# Editing a nanobody against a YdhG-like domain-containing protein

The target is a YdhG-like domain-containing protein from Actinomycetes.

Target sequence: MATRIAEPGEPIIEFFADWLDGISNPTNRAIAERILAWVHEEFPDLGYRFAWKQPMFTHHGTFIIGFSPATNHISFAPERAGIVKWEPQLKQRGLSYGKMMVRLPWDQPIPFDLLRDVIAFNIDDKRDVTSFWRK

Starting nanobody, numbered sequentially along the chain: QVQLVESGGGLVQAGGSLRLSCAASGITDSTFMLGWYRQAPGKERELVAGILIIFETTYYADSVKGRFTISRDNAKNTVYLQMNSLKPEDTAVYYCAAQLDPDGENVYWGQGTQVTVSS

Predicted complex (target, then binder):
């Protein structure tokens, strides 16, 4: 699978157009579009790429967060360390999560305050990481 | 070190089923994908199915969707490929693969197991 990496300044919605088109429910597609736009607006220094049919955001080449849609939810993946860090808040909010990802139901408000905290933590925690993943 | 050992290949008639196993060692939470590729004679190796570890989701090639199921037994560190409704065009050497990053520069391969589907 070839990775597509966005050029500086490339419009994020155009870059992920095929991925968005793969979300057949138009309400869910609009939510996914809003999430992508929000991440780019709040964290304009993140790079983004399309790998294995998934949107991924990076900071200086290291993975920060990825997204994966399903029928009833969109998941975000903050690495294992992100799950461990935020597990108390995930439980307090009643969010479903696995070992590596958090499920955000399409029919519930997207917790942008949580996403902000997750992304900001990973940017800072990984500031000296030179590999794609944490060690 | 990542090591992968496949088993379960064989000869089967069209419409039949086989289950492939891959015993995997050295896999960490930093492994991007565990999955299966296949290579038919004279063709390039192609992705069949994968488990994306970071997203806890599965990927299937269009040619096998609805017929093949990939699964993982975390307790045994084993990846399975259940192949149902097999067709002669599924005939290939099947390789277990561990891909450490999404770019595919660090891929570990098993030895391969032959699957032959007779008409």
């Amino acid at each position: 699978m070839a990775t597509r990496i966005a050029e500086p300044g490339e419009p994020i919605i155009e870059f992920f157009a095929d991925w968005l088109d793969g979300i057949s429910n138009p309400t869910n597609r609009a939510i996914a579009e809003r999430i992508l736009a929000w991440v780019h607006e709040e964290f304009p220094d993140l790079g983004y790429r399309f790998a294995w049919k998934q949107p991924m955001f990076t900071h200086h080449g290291t993975f920060i967060i990825g997204f994966s849609p399903a029928t009833n939810h969109i998941s975000f993946a903050p690495e294992r360390a992100g799950i461990v860090k935020w597990e108390p808040q995930l439980k307090q909010r009643g969010l479903s999560y696995g070992k590596m990802m958090v499920r955000l139901p399409w029919d519930q408000p997207i917790p942008f305050d949580l996403l902000r905290d997750v992304i900001a933590f990973n940017i800072d925690d990984k500031r000296d990481v030179t590999s794609f993943w944490r060690k | 070190q990542v090591q992968l050992v496949e088993s379960g290949g064989g000869l089967v008639q069209a419409g039949g089923s086989l289950r492939l196993s891959c015993a995997a060692s050295g896999i960490t939470d930093s492994t991007f994908m565990l999955g299966w590729y296949r290579q038919a004679p004279g063709k390039e190796r192609e992705l069949v199915a994968g488990i994306l570890i970071i997203f806890e989701t599965t990927y299937y090639a269009d040619s096998v969707k609805g017929r093949f199921t990939i699964s993982r037994d975390n307790a045994k560190n084993t990846v399975y490929l259940q192949m149902n409704s097999l067709k002669p065009e599924d005939t290939a050497v099947y390789y277990c693969a561990a891909q450490l990053d999404p770019d595919g520069e660090n891929v570990y391969w098993g030895q391969g197991t032959q699957v032959t589907v007779s008409s």

All structures and binding outcomes here are computer predictions, not measurements.

## CDR1, CDR3 and the target's tryptophans

Q: How would you describe the impact of Q99I on binding?

A: Negligible, the prediction suggests. In the binder's CDR3, Q99 rests against target W52, and isoleucine does the same. A more hydrophobic side chain seems to gain nothing from this ring, so the starting design remains the reference, the best design so far.

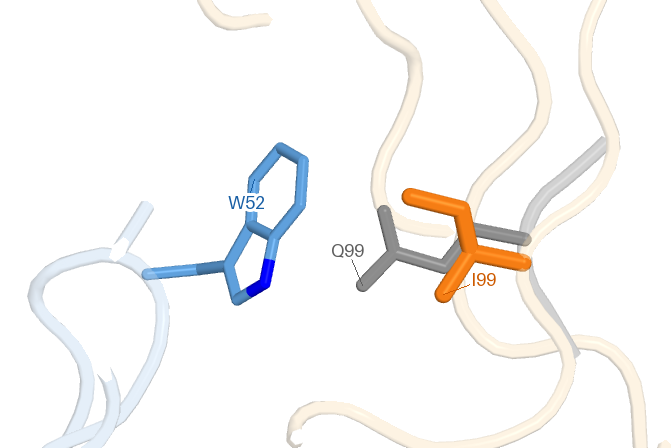
Q99I beside target W52, with the old side chain in gray, the new one in orange and target residues in blue. Each close-up shows one of several predicted models, with close polar atoms joined by dashes; the description keeps to bonds found in a majority of the models.

Q: So if I introduce S30R and M33A, does binding go down?

A: No, it is predicted to go up. In CDR1, arginine keeps serine's packing and backbone hydrogen bond with target W133, gives up a hydrogen bond to the backbone of target R134 and reaches target K135. Alanine, though much smaller than methionine, still touches target W52.

Elsewhere, binder F32 meets target A51, binder I54 meets target M100, and binder Q99 forms a hydrogen bond to target W52, while CDR3 loses two other hydrogen bonds. The loops may settle better, but neither edit can be credited alone. Both enter the reference.

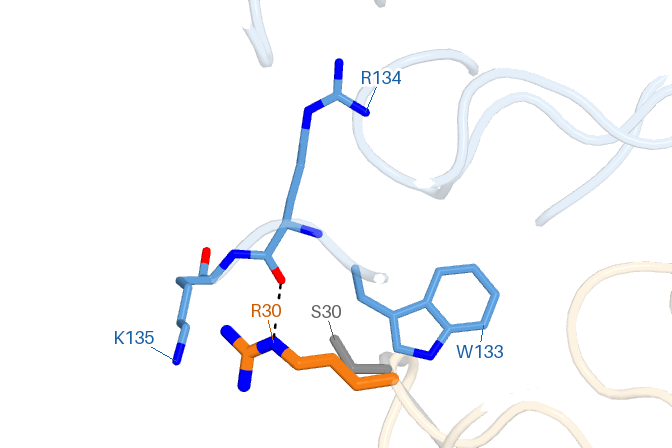
S30R with target W133, R134 and K135.

Q: Is binding impaired by Q99I in this new reference?

A: No, predicted binding is preserved. Isoleucine cannot make glutamine's new hydrogen bond to target W52, but it still lies against the ring. Gains elsewhere, including a salt bridge from binder E56 to target R103, may compensate. The reference keeps Q99.

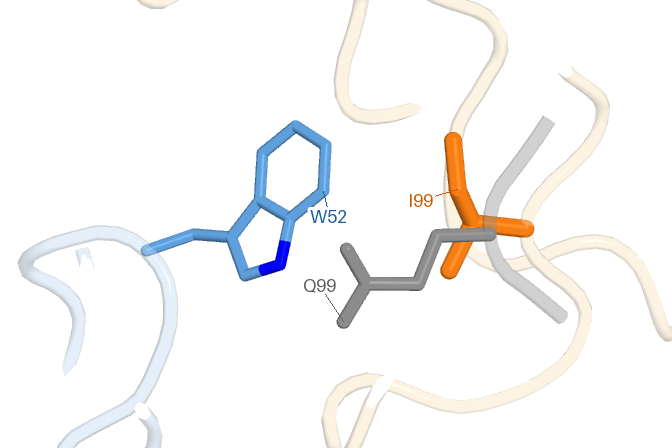
Q99I next to target W52.

Q: Is the interaction with the target likely to be reinforced by R30K with L34V?

A: No, it is expected to stay as it is. Lysine, long and positive like arginine, keeps the contacts with target W133 and K135 and adds R134. Binder L34, also in CDR1, only grazes target W52, so valine has little to lose there. The salt bridge from binder D29 to target K99 disappears without evident net cost. Neither edit is kept.

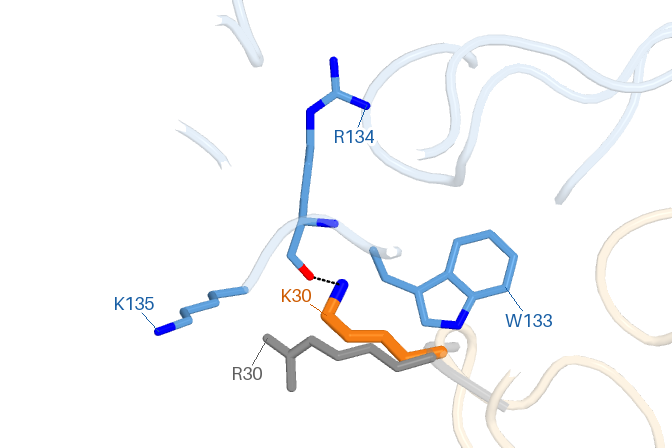
R30K alongside target W133, R134 and K135.

Q: How would you describe the impact of Q99Y with P102E?

A: Strongly negative, by prediction. In CDR3, tyrosine stays against target W52 but trades the hydrogen bond to it for one to the backbone of target M1. Glutamate loses proline's contact with target M56 while adding a hydrogen bond to target T3 and a salt bridge to target R49. Binder R30 and F32 also lose their packing against target W133 and A51, respectively.

The new polar bonds may not repay the cost of fitting a bulky ring, stripping water from a charge or losing proline's rigidity. Either edit could be responsible, and both are dropped.

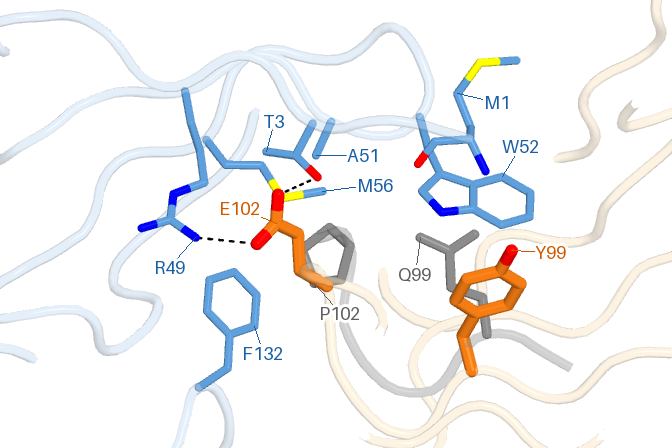
P102E and Q99Y among target M1, T3, R49, A51, W52, M56 and F132.

Q: So if I introduce F32L, does binding go down?

A: No, computed binding goes up. Phenylalanine at this CDR1 position touches target A51, W52, M56 and W133, whereas leucine touches only the two tryptophans. CDR2 adjusts too: binder F55 exchanges target M56 for F76, and binder E56 gains a salt bridge to target R103 while losing other contacts. A smaller hydrophobic side chain may fit more comfortably beside the two rings. F32L joins the reference.

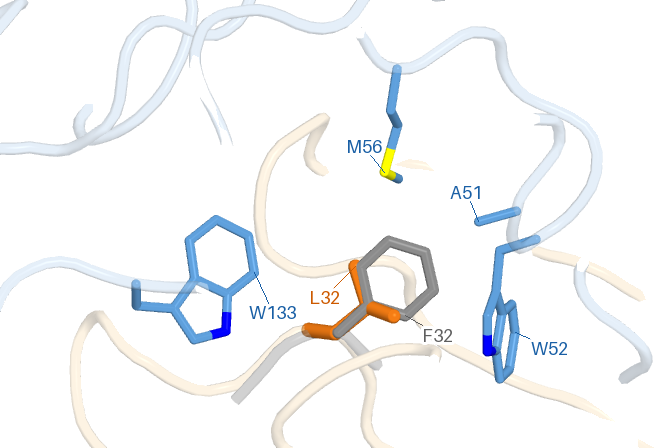
F32L with target A51, W52, M56 and W133.

Q: Is binding impaired by L32F together with P102R?

A: No, it is preserved in the prediction, although the binder shifts on the target. The restored phenylalanine touches target W133 but not W52. Arginine makes no lasting contact, where proline met target T3, A51 and F132. Binder D29 loses its partners, while binder Y37 finds target W52. The altered pose may offset the losses, so this variant says little about either edit alone. The reference is unchanged.

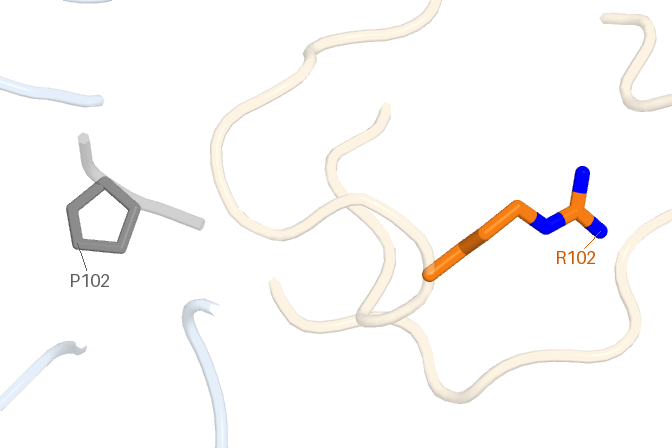
P102R, with the old binder laid onto the new pose and no target residue close enough to be drawn.

## CDR2 and its neighbors at the target's strands and N-terminus

Q: Is the interaction likely to be reinforced by F55T?

A: No, it is predicted to be severely undermined. In CDR2, F55 spreads over the target's strands, touching Q54, G66, F67, S68, F76 and A77. Threonine reaches only target S68. Such a short, polar side chain probably leaves uncovered a surface that the ring shielded from water. F55 stays.

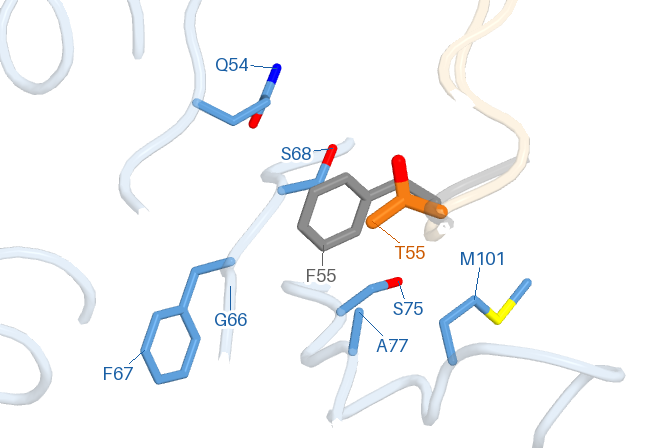
F55T with target Q54, G66, F67, S68, S75, A77 and M101.

Q: How would you describe the impact of A33I on binding?

A: Negative, as modelled. Isoleucine keeps alanine's contact with target W52 and adds target M1, but binder D29 loses target R80 and binder F55 loses target F76. Branched bulk at this CDR1 position may nudge other parts of the interface out of place. The reference keeps A33.

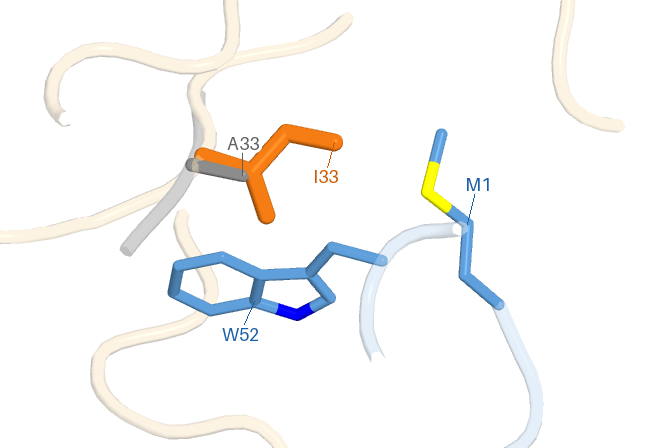
A33I beside target M1 and W52.

Q: So if I introduce Y59F, does binding go down?

A: No, it is expected to hold steady. In CDR2, Y59 lies against target M1 and K53. Phenylalanine keeps both and also touches target W52, which suggests that the tyrosine hydroxyl is dispensable. With no clear gain, the edit is not kept.

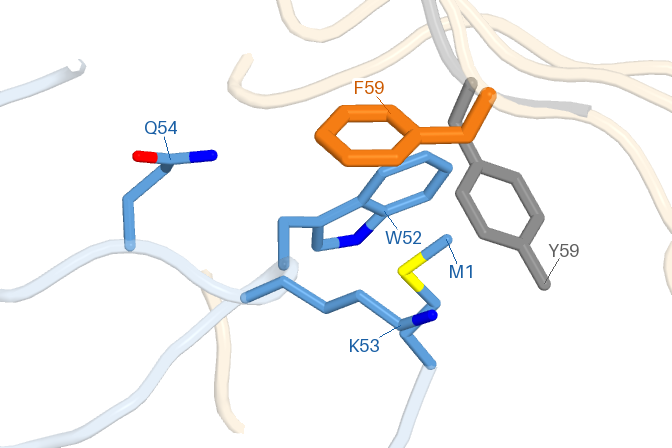
Y59F with target M1, W52, K53 and Q54.

Q: Is binding impaired by F55W?

A: Yes, predicted binding is impaired. Tryptophan covers much of the same target patch, losing F76 but adding M56, S75 and a hydrogen bond to the backbone of G66. Its binder neighbor I54, however, loses target F63 and A77. The larger ring may gain its contacts at that neighbor's expense. The reference retains F55.

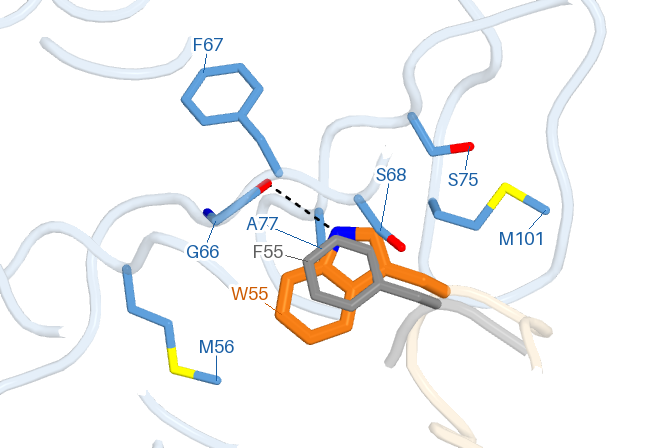
F55W among target M56, G66, F67, S68, S75, A77 and M101.

Q: Is the interaction likely to be reinforced by I53L?

A: Yes, it is predicted to be reinforced. Neither side chain at this CDR2 position makes a persistent contact with the target, so contacts do not explain the gain. Leucine branches farther from the backbone and might ease the loop that presents binder I54 and F55, but that is conjecture. I53L enters the reference.

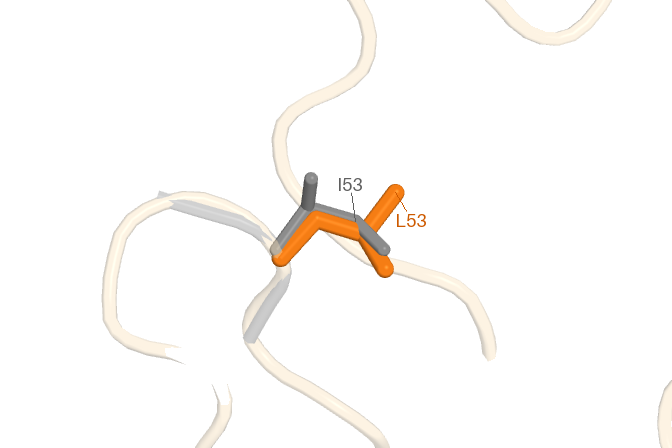
I53L, with no target residue near enough to be drawn.

## Charged and polar contacts across the loops

Q: How would you describe the impact of D101E on binding?

A: Negligible, according to the computation. Aspartate and glutamate at this CDR3 position both touch target F132. The charge is the same and the extra length finds no new partner. D101 stays.

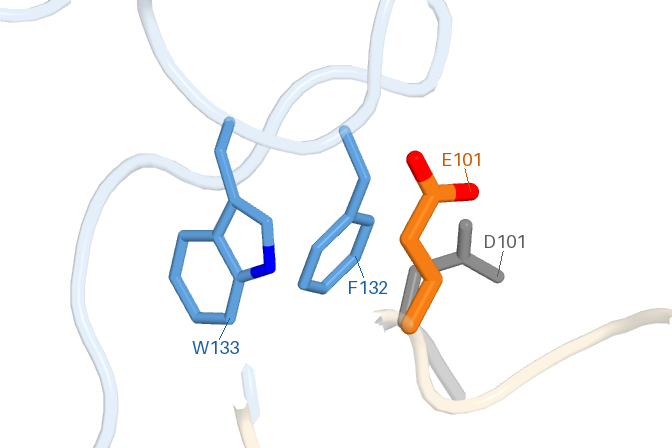
D101E near target F132 and W133.

Q: So if I introduce Y59K, does binding go down?

A: Yes, it drops in the prediction. Lysine touches target W52 but loses tyrosine's contacts with target M1 and K53, and binder I54 loses target M100. Since phenylalanine is tolerated here, the ring probably matters. A positive charge may also be unwelcome near target K53. The reference keeps Y59.

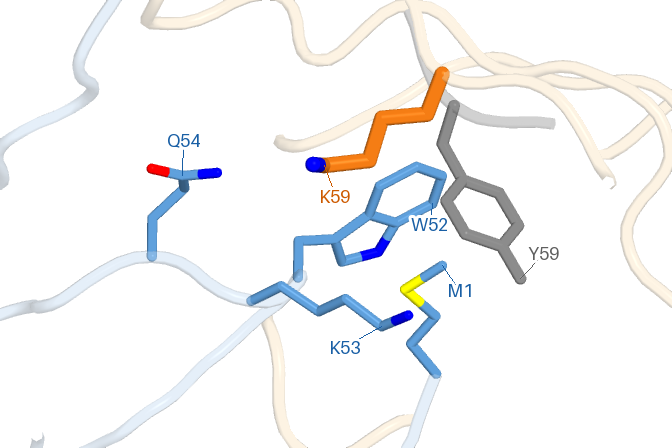
Y59K with target M1, W52, K53 and Q54.

Q: Is binding impaired by L32R?

A: Yes, modelled binding is impaired. Arginine touches target W52 and W133 as leucine does, but the rest of CDR1 loosens. Binder R30 loses its backbone hydrogen bond to target W133, and binder D29 no longer rests against target R80 and M100. A long, charged side chain seems harder to accommodate here than a compact hydrophobic one. L32 stays.

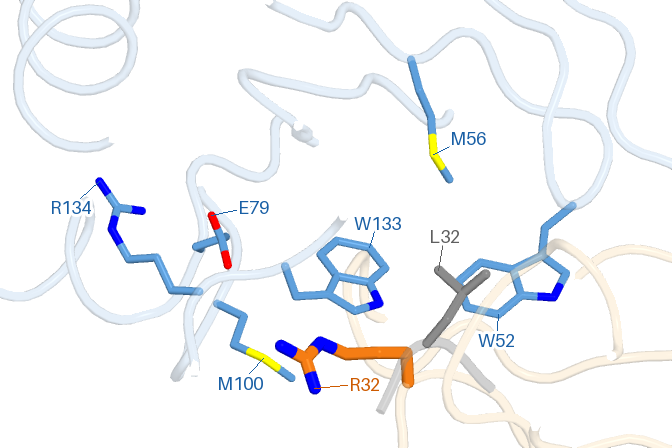
L32R among target W52, M56, E79, M100, W133 and R134.

Q: Is the interaction likely to be reinforced by F55L with D103S?

A: No, the prediction leaves it about as it is. Leucine reaches all the target strand residues that phenylalanine does, suggesting that this site needs hydrophobic coverage more than aromaticity. In CDR3, serine gives up aspartate's salt bridge to target R49 and finds no replacement. The two effects could mask each other, and neither edit is kept.

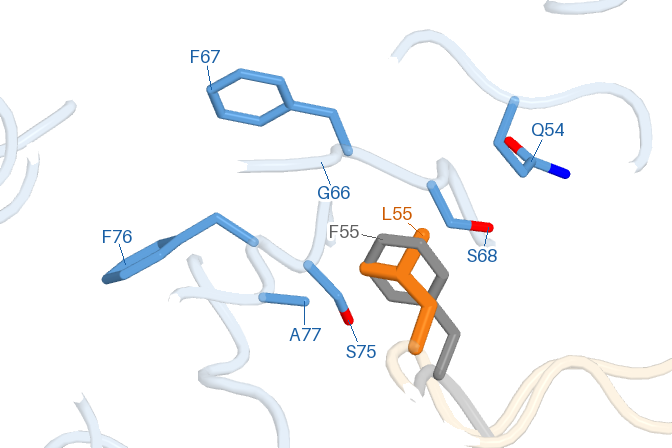
F55L with target Q54, G66, F67, S68, S75, F76 and A77.

Q: How would you describe the impact of D29E on binding?

A: It is expected to be negligible. Glutamate keeps this CDR1 position against target R80 and M100 but loses the salt bridge to target K99. That bridge appears to add little, as is common for charge pairs that compete with water. D29 stays.

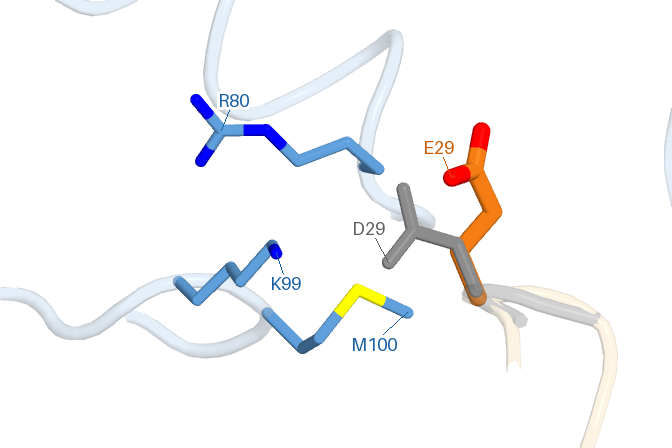
D29E beside target R80, K99 and M100.

Q: So if I introduce D103G, does binding go down?

A: No, predicted binding holds steady. Glycine removes the salt bridge to target R49 and makes no stable contact of its own. As a lone edit, it indicates more directly than the variant containing D103S that this bridge is dispensable. The reference is unchanged.

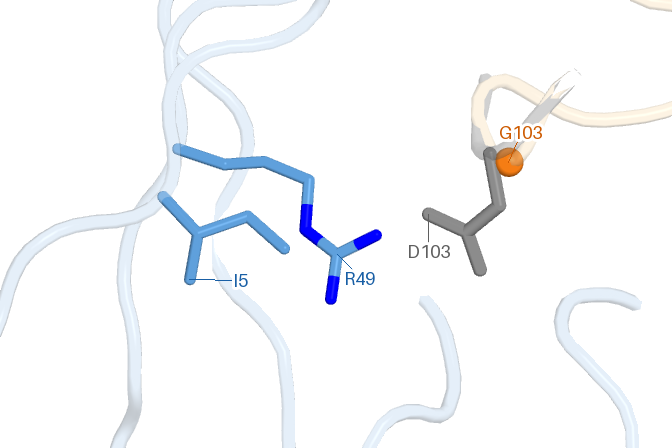
D103G near target I5 and R49.

## The whole interface

The best design carries S30R, F32L, M33A and I53L. It is predicted to bind far better than the starting nanobody, and its interface is modelled with confidence.

Final sequence: QVQLVESGGGLVQAGGSLRLSCAASGITDRTLALGWYRQAPGKERELVAGILLIFETTYYADSVKGRFTISRDNAKNTVYLQMNSLKPEDTAVYYCAAQLDPDGENVYWGQGTQVTVSS

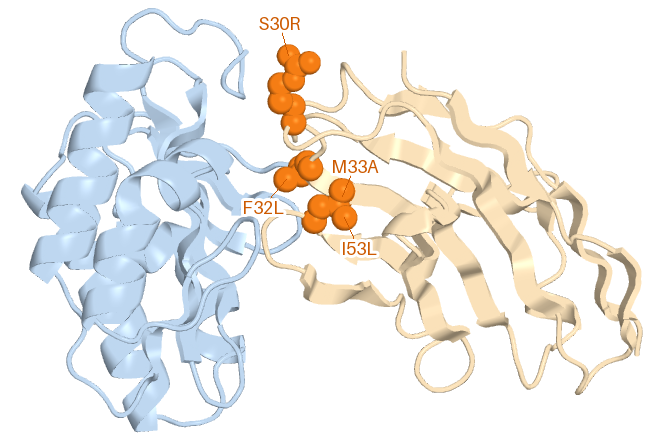
The final complex, with the target in pale blue, the binder in pale orange and the side chains that differ from the start as orange spheres.

The predictions favor well-fitted hydrophobic packing on this target. Its strand surface, around G66 to S68 and S75 to A77, suits phenylalanine at binder position 55, and apparently leucine too. Binder I54 packs alongside, and leucine is preferred to isoleucine at 53 despite making no lasting target contact.

Around target W52 and W133, the favored binder has leucine at 32 and alanine at 33, the latter introduced together with arginine at 30, where lysine also appears acceptable. Binder R30 and L100 make backbone hydrogen bonds to target W133. An aromatic ring at binder position 59 covers target M1 and K53, and binder P102 sits against target T3, A51 and F132.

The predictions disfavor a small polar or oversized side chain at binder position 55, branched bulk at 33, positive charge at 32 or 59, and Q99Y combined with P102E. They put little weight on the salt bridges from binder D29 and D103, so preserving the hydrophobic fit takes priority over adding polar contacts.